# An antibody Fv against the helices of tetratricopeptide repeat protein 9C

A helical tyrosine, with a histidine beside it, marks this site on tetratricopeptide repeat protein 9C from jawed vertebrates. The starting antibody Fv laid its third heavy-chain loop across the pair. All structures and changes in binding described here were computed, and none was measured.

Target: MEPVNYERVREYSQKVLERQPNNAKALYRAGVAFFHLQDYDQARHYLLAAINRQPKDANVRRYLQLTQSELSSYHRKEKQLYLGMFG

Starting Fv: VH: EVQLVESGGGLVQPGGSLRLSCAASGFTFYNSLMNWVRQAPGKGLEWVSYILSVLDTIYYADSVKGRFTISRDNAKNSLYLQMNSLRAEDTAVYYCAREQSIVPRGIVYPVRQYWGQGTLVTVSS VL: DIVMTQSPLSLPVTPGEPASISCRSSQSNRRRRRSKWLDWYLQKPGQSPQLLIYLVSNRASGVPDRFSGSGSGTDFTLKISRVEAEDVGVYYCMQARLPLTFGQGTRLEIK

The predicted pose of the binder on its target:
Amino acid sequence: MEPVNYERVREYSQKVLERQPNNAKALYRAGVAFFHLQDYDQARHYLLAAINRQPKDANVRRYLQLTQSELSSYHRKEKQLYLGMFG
Amino acid sequence: EVQLVESGGGLVQPGGSLRLSCAASGFTFYNSLMNWVRQAPGKGLEWVSYILSVLDTIYYADSVKGRFTISRDNAKNSLYLQMNSLRAEDTAVYYCAREQSIVPRGIVYPVRQYWGQGTLVTVSS
Amino acid sequence: DIVMTQSPLSLPVTPGEPASISCRSSQSNRRRRRSKWLDWYLQKPGQSPQLLIYLVSNRASGVPDRFSGSGSGTDFTLKISRVEAEDVGVYYCMQARLPLTFGQGTRLEIK
């Protein structure tokens, strides 16, 4: 079985969203694609939009929790790279 | 119509505590993402904290981390900010704001169009 | 944290004249963020902030077409084609990536 091409999944899901901005499956699939592409900020926003339409969906909730964990870790590392910059 | 009403501000001494409330109406609170933003007198806006109401997905600004706790009560459509170990620099008007996701041309983007009137917290001896 | 720097900080304008406000970010997120995640707010005297422009150039609902936004990379601009008395207040740019950060504000006044 070929590995999933998450760039393609993102592209097609966004095309669906151009015509159907409230399509919860497309929001979810785009969010999952962004997650696996390691774009956790974008993943979060798509999954938030998905859960707004389907608030009890277990798969959306799971990916939101995974995304939150990755995003917290990622932000901590990014701040360490900015040593000497306090604003 | 969407309404957000903050309350619980007041005068408190350094080291004290205060609990802010934001009563929400006119939208489905359960699945909303909510923010606290503050503004020191005569100064600019500073983001404080964020919560997704359906999950306890929470972020804090570094300036308040460990001292402030954001929470909500979905049955009461209410957002809270528990502020402990208050400092003079926490003096500000505190706003709650609702974040909405829009999908311009297939791209999800967060906007914050709805804000409460604010509640003033003064931390002074 | 991304620092947002606005100029000018004070902007006296004659009614009917144009106004322009600059906003510069301390960094563009080359790896994981869209540089176009920038919003503009107006805070009129005694009021809460109101959204004017989102995603660099899109007017929020009810915002007159005399307001426009532009920019890319680290440099962004809000323009008012003909200033009216109701436009008085403090204008903030905001980058919309967590942690959210605002510019210092530009106070627009009628002179």

HC and LC denote the binder's heavy and light chains, each numbered sequentially rather than by an antibody scheme. Residues without a chain label belong to the target. Each step was made on the reference, the best design up to that point.

## CDR-H3 at Tyr46

HC N31S + HC V108I ranked lower than the starting design. HC Val108 had packed against His45, Tyr46 and Ala49, with a backbone hydrogen bond to Tyr46. Isoleucine kept that bond but lost Ala49, as did HC Ser101, suggesting that the extra carbon unseated the loop. HC Ser31 still bonded to Asn52 but traded Pro55 for Ile51, so either substitution could have been responsible.

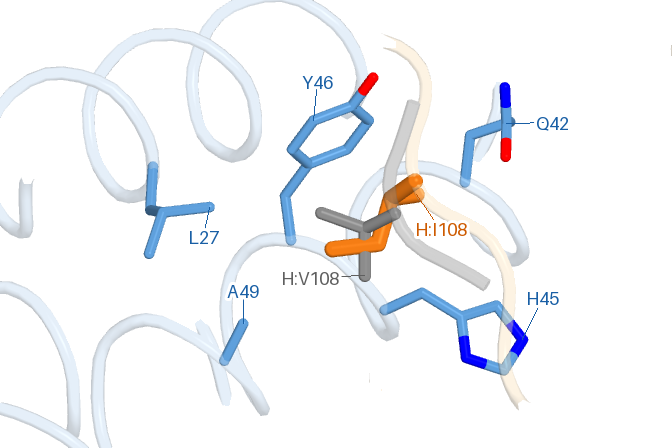
HC V108I near His45, Tyr46 and Ala49, with the old side chain gray, the new one orange and target residues blue. The close-ups each come from a single predicted structure, whose polar contacts are dashed; the text goes by what most predictions agree on, which may be fewer bonds.

HC V103W + HC V108W was predicted to bind far worse. The valines had rested on Pro21 and the Tyr46 patch, respectively, and neither tryptophan could be placed with confidence. The indoles may have been too bulky together.

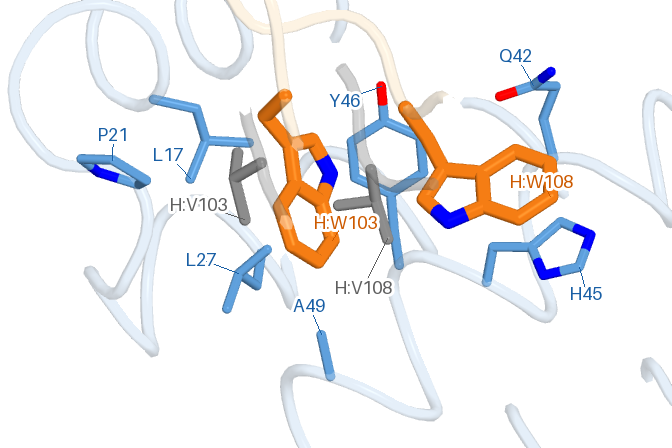
HC V103W + HC V108W with Pro21, His45, Tyr46 and Ala49.

## CDR-H1 and CDR-H2 around Asn52

HC N31S + HC L52I outperformed the start in silico and became the reference. HC Ser31 kept a hydrogen bond to Asn52, while HC Ile52 added Arg44 to the Leu48 contact that leucine had made. The pose shifted, and HC Tyr59 replaced HC Tyr50 as the hydrogen-bond partner of Arg44. Since HC N31S had also appeared in a losing pair, its accompanying substitution evidently mattered.

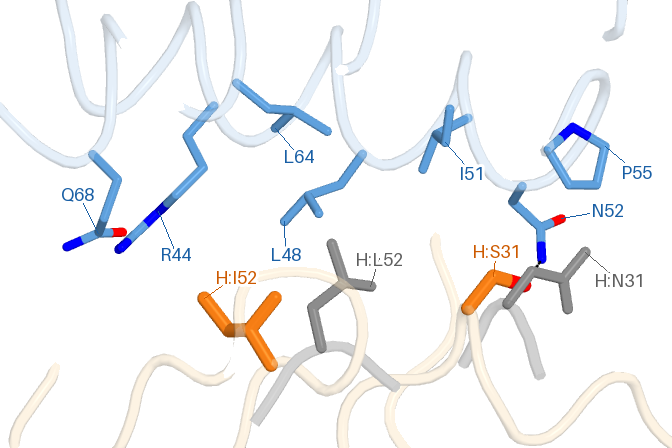
HC N31S + HC L52I among Arg44, Leu48, Ile51 and Asn52.

HC S32Y + LC A96S was predicted to strengthen binding further and was carried forward. HC Ser32 had made no steady contact, whereas tyrosine packed against Asn52, offering a broad ring face to the amide. Next door, HC Ser31 now bonded to Asn52 through its backbone and touched Pro55. LC position 96 stayed clear of the target, making tyrosine the likelier contributor, though it was not tested alone.

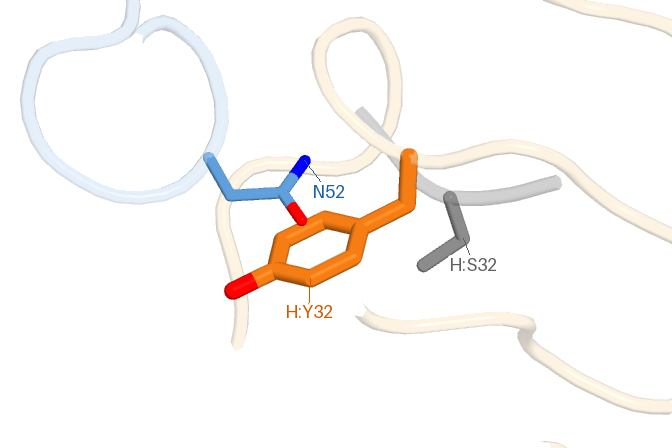
HC S32Y beside Asn52.

HC S31N + HC I52L + HC P110V + LC L98F ranked lower. Restoring HC Asn31 added hydrogen bonding to Asn52 but lost Ile51, and HC Leu52 left Arg44 for Leu48 and Leu64. HC Val110, with a backbone NH that proline lacks, bonded to His45, and LC Phe98 reached His75. The shifted pose, however, cost HC Leu55 its Gln68 contact and HC Ser101 its bond to Asn52. The new contacts apparently did not repay the rearrangement.

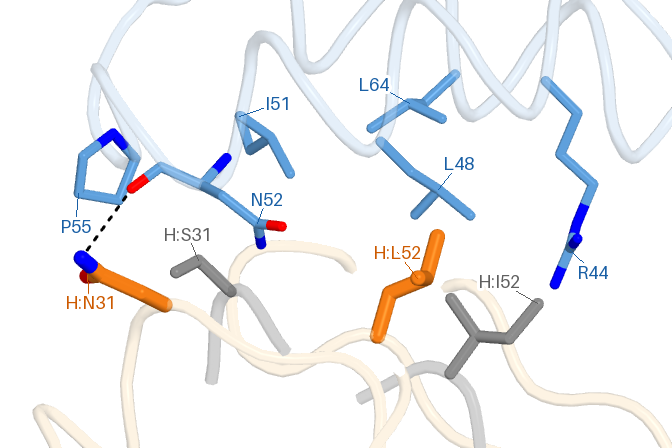
HC S31N + HC I52L with Arg44, Leu48, Asn52 and Leu64.

## The CDR-H3 tip and the Gln68 flank

HC V103A + HC G106A underperformed badly in silico. HC Val103 had covered Leu17, Pro21 and Leu27, a hydrophobic patch where alanine only grazed Pro21. HC Ala106 preserved glycine's backbone bond to Tyr46 and added packing on Gln14, Leu17 and Glu18. Lost burial at HC position 103 was a plausible cause, as was strain from replacing a flexible glycine.

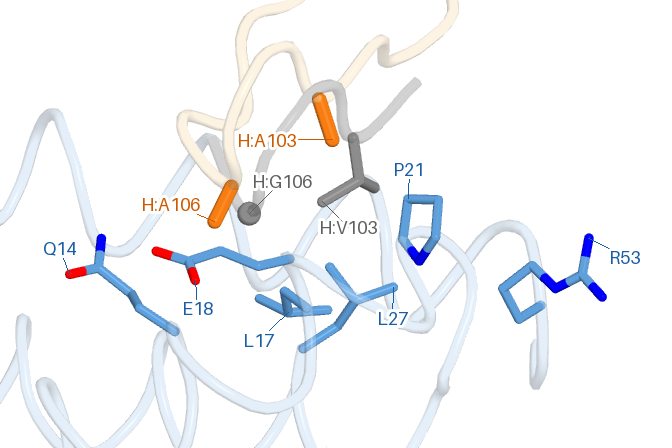
HC V103A + HC G106A near Gln14, Leu17, Glu18, Pro21 and Leu27.

HC T57L + HC G106A also ranked far lower. HC Thr57 had lain against Gln68 and HC Gly106 had bonded to Tyr46, but the variant gave no reliable pose to inspect. The recurrence of HC G106A cast suspicion on it without isolating it.

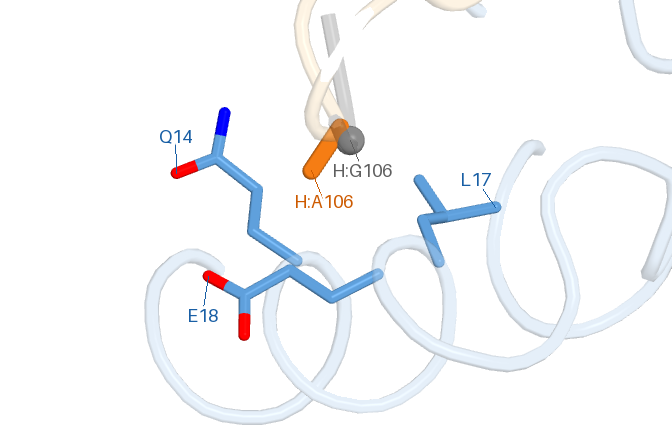
HC G106A beside Gln14, Leu17 and Glu18.

HC Y59F + HC V108L was predicted to weaken binding sharply. Removing the hydroxyl of HC Tyr59 removed its hydrogen bond to Arg44, and the bare ring found no steady partner. HC Leu108 retained valine's packing and made a backbone bond to Tyr46, but the pose moved and HC Tyr30 lost Arg61. The missing hydroxyl was the more visible defect, although leucine's shape may also have counted.

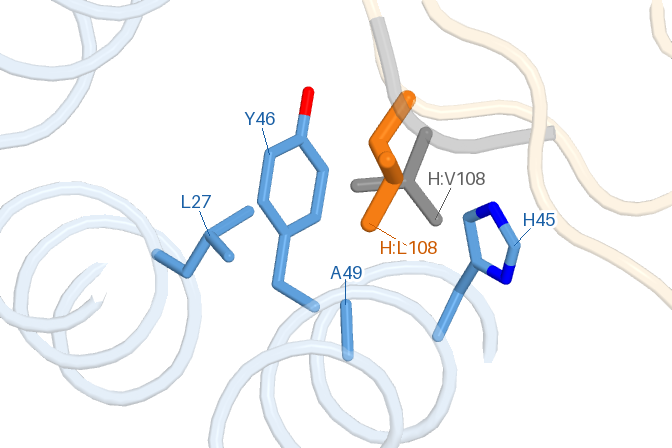
HC V108L against His45, Tyr46 and Ala49.

## From Arg44 to His75

HC L55I + LC R33N + LC L98F + LC P99L ranked higher, and all four substitutions entered the reference. HC Ile55 added Arg61 to leucine's contacts with Leu64, Gln65 and Gln68. LC positions 98 and 99, previously without steady contacts, now engaged the target: LC Phe98 packed on Leu71, Ser72 and His75 and made a backbone bond to Arg44, while LC Leu99 also met His75. LC position 33 remained unengaged.

In the shifted pose, HC Tyr50 bonded to both Arg44 and Gln68. Broader hydrophobic coverage probably helped, but LC L98F had already appeared in a losing set, so the gain belonged to the combination.

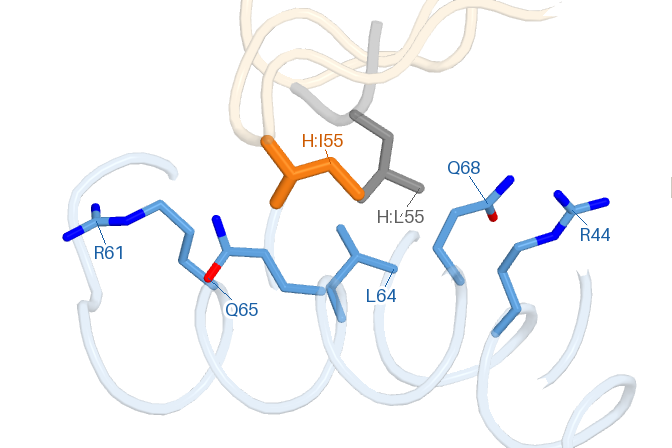
HC L55I among Arg61, Leu64, Gln65 and Gln68.

HC V54W + HC I107E was predicted to bind much worse. HC Val54 had sat against Ile51 and Arg61. Tryptophan lay instead on Leu64, Gln65 and Gln68, the pose changed, and HC Tyr50 lost both its bonds. HC Glu107 gave up isoleucine's faint contact with Gln14 and Tyr46. The indole may have displaced CDR-H2, with no salt bridge from the glutamate to compensate.

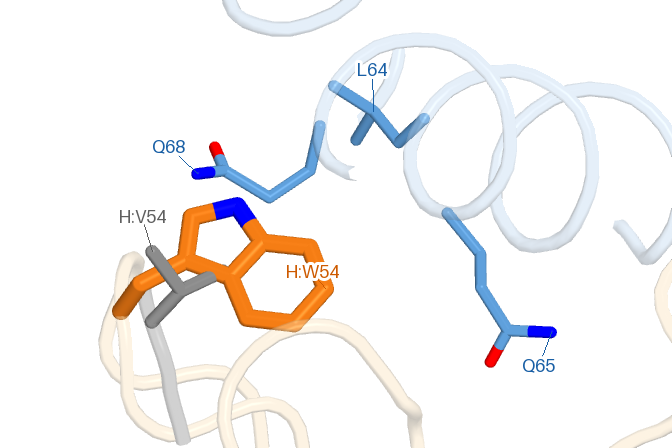
HC V54W near Leu64, Gln65 and Gln68, with the old binder laid onto the new pose.

## Around His45

HC Y32N + HC V108T ranked lower. Asparagine only brushed Asn52, where the tyrosine ring had packed. Threonine, close to valine in shape, kept the His45 and Tyr46 contacts and added Gln42, but HC Val103 lost Pro21. Reduced ring packing and a hydroxyl in a fairly nonpolar patch were both possible costs.

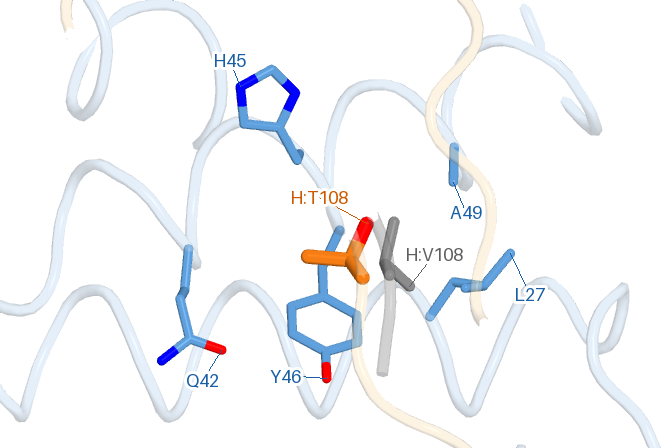
HC V108T with Gln42, His45, Tyr46 and Ala49.

HC I52L + HC P110T + LC N29F + LC W37F underperformed the reference in silico. HC Leu52 packed more firmly on Leu48 and Leu64, HC Thr110 replaced proline's packing on His45 with hydrogen bonds, and LC Phe29 found Met85. LC Phe37 kept tryptophan's contacts with Asp41, Gln42 and His45. These local changes did not explain the drop, though HC Tyr50 lost Arg44 and HC Thr57 lost Gln68.

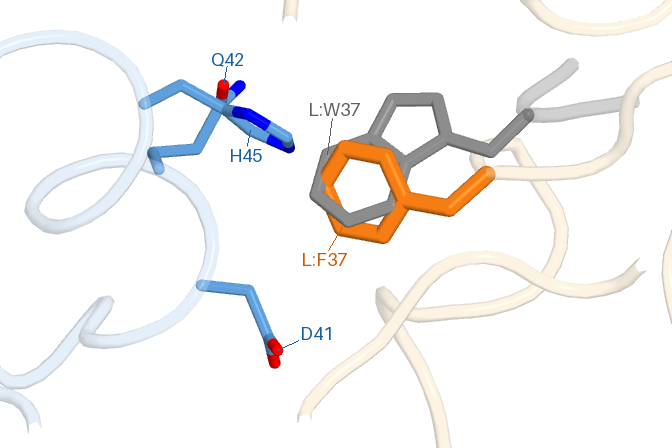
LC W37F against Asp41, Gln42 and His45.

## The polar rim and neighboring side chains

HC G106D + LC R34M ranked far lower. Aspartate lost glycine's backbone bond to Tyr46 and lay near Gln14 and the like-charged Glu18, while methionine abolished the salt bridge from LC Arg34 to Asp39. The pose shifted, with packing on Pro21, Leu48 and Ile51 lost. Both charge changes looked unfavorable, and the poor showing of the alanine variants suggested that HC position 106 might tolerate no side chain.

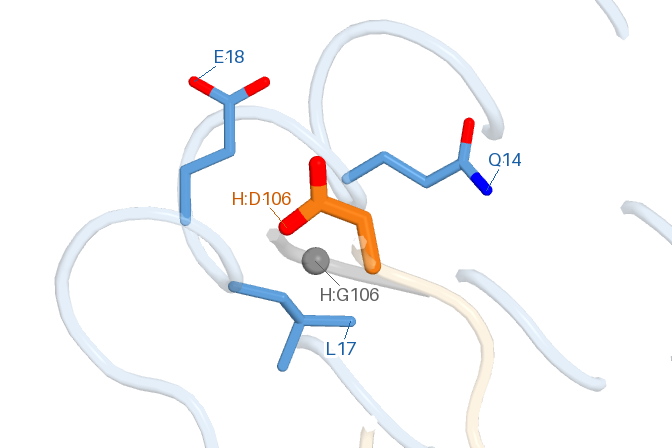
HC G106D near Gln14, Leu17 and Glu18.

HC Y32N + HC S101K was predicted to weaken binding. Lysine extended serine's Ala49 contact to Leu48, bonded to His45 and made a backbone bond to Arg53, while HC Asn32 again scarcely reached Asn52. Losing the ring may have outweighed those gains, or the lysine's charge may have sat poorly near Arg53.

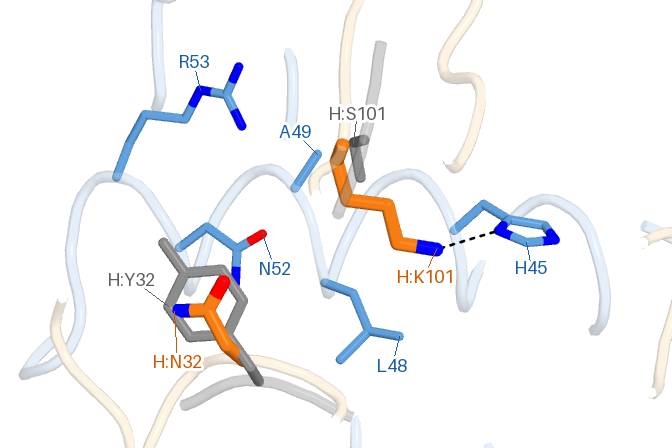
HC Y32N + HC S101K with His45, Leu48, Ala49, Asn52 and Arg53.

HC I52W + HC R105L + HC P110L + LC W37N fell far below the reference in silico. HC Trp52 packed on Leu48, Ile51 and Leu64, where isoleucine had made only light contact. HC Leu110 added Leu48, and HC position 105 remained marginal at Glu18. LC Asn37, however, surrendered nearly all of tryptophan's packing on Asp41, Gln42 and His45. Arg44 gained a salt bridge to HC Glu99 but lost its bonds to HC Tyr50 and LC Arg97. Added bulk seemingly could not make up for these losses.

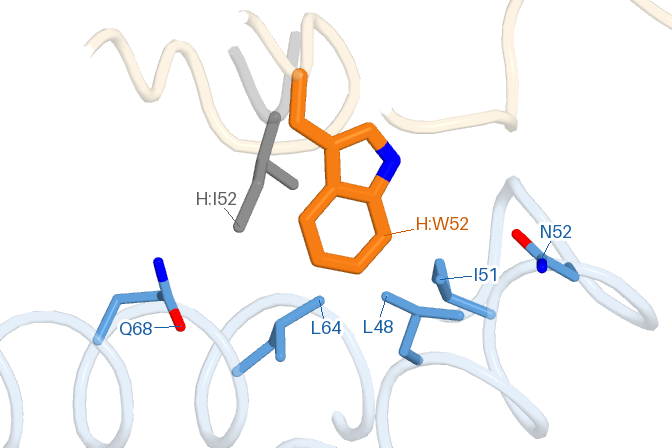
HC I52W among Leu48, Ile51, Leu64 and Gln68.

HC Y50L + LC R31K was predicted to bind far worse. Leucine could not reproduce the hydrogen bonds from HC Tyr50 to Arg44 and Gln68, and lysine kept arginine's charge but not its packing on Tyr74. LC Arg97 also lost its backbone bond to Arg44, suggesting that the tyrosine helped organize a network spanning both chains.

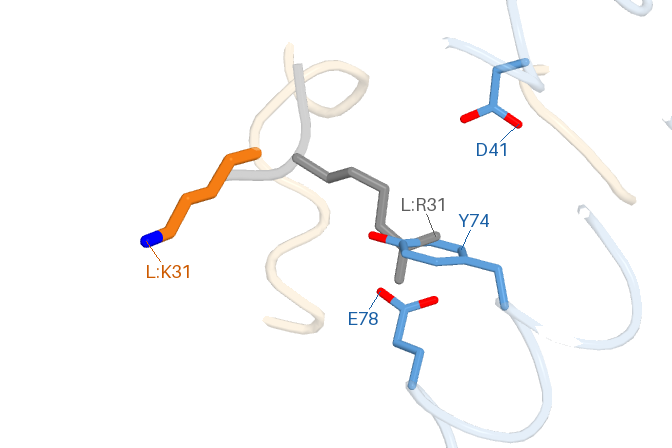
LC R31K near Asp41, Tyr74 and Glu78.

## What the target favors

The best design was the reference reached at step nine, which ranked far higher than the start and had a confidently predicted interface. It carried HC N31S + HC S32Y + HC L52I + HC L55I + LC R33N + LC A96S + LC L98F + LC P99L.

Final Fv: VH: EVQLVESGGGLVQPGGSLRLSCAASGFTFYSYLMNWVRQAPGKGLEWVSYIISVIDTIYYADSVKGRFTISRDNAKNSLYLQMNSLRAEDTAVYYCAREQSIVPRGIVYPVRQYWGQGTLVTVSS VL: DIVMTQSPLSLPVTPGEPASISCRSSQSNRRRNRSKWLDWYLQKPGQSPQLLIYLVSNRASGVPDRFSGSGSGTDFTLKISRVEAEDVGVYYCMQSRFLLTFGQGTRLEIK

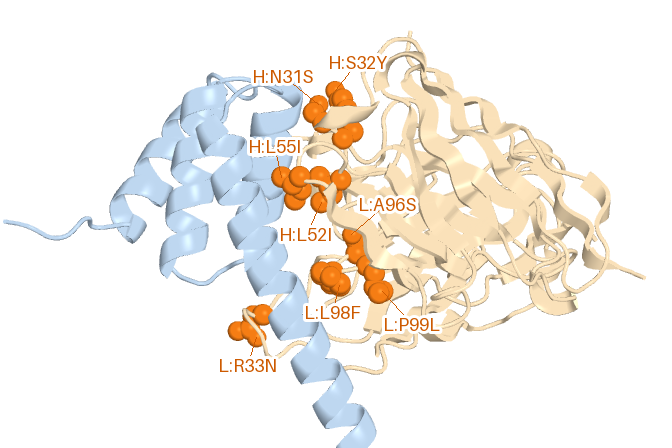
The final complex, with the target pale blue, the binder pale orange and side chains that differ from the start as orange spheres.

Because substitutions always came in groups, preferences at single positions remain inferences. The predictions favored a compact CDR-H3, with HC Val103 on Pro21, HC Gly106 and HC Val108 offering their backbones to Tyr46, and HC Pro110 on His45. They favored aromatic packing from HC Tyr32 on Asn52 and LC Trp37 on His45, and the Leu71 to His75 surface covered by LC Phe98 and LC Leu99. Small HC Ser31 and beta-branched HC Ile52, HC Val54 and HC Ile55 suited the middle of the site.

The favored polar contacts were tyrosine hydroxyls at HC position 50, for Arg44 and Gln68, and HC position 59, for Ser72 in the final pose, along with LC Arg34 opposite Asp39. The predictions argued against replacing HC Gly106 or HC Val108, putting tryptophans into CDR-H2 or CDR-H3, and accepting new contacts at the expense of the bonds around Arg44.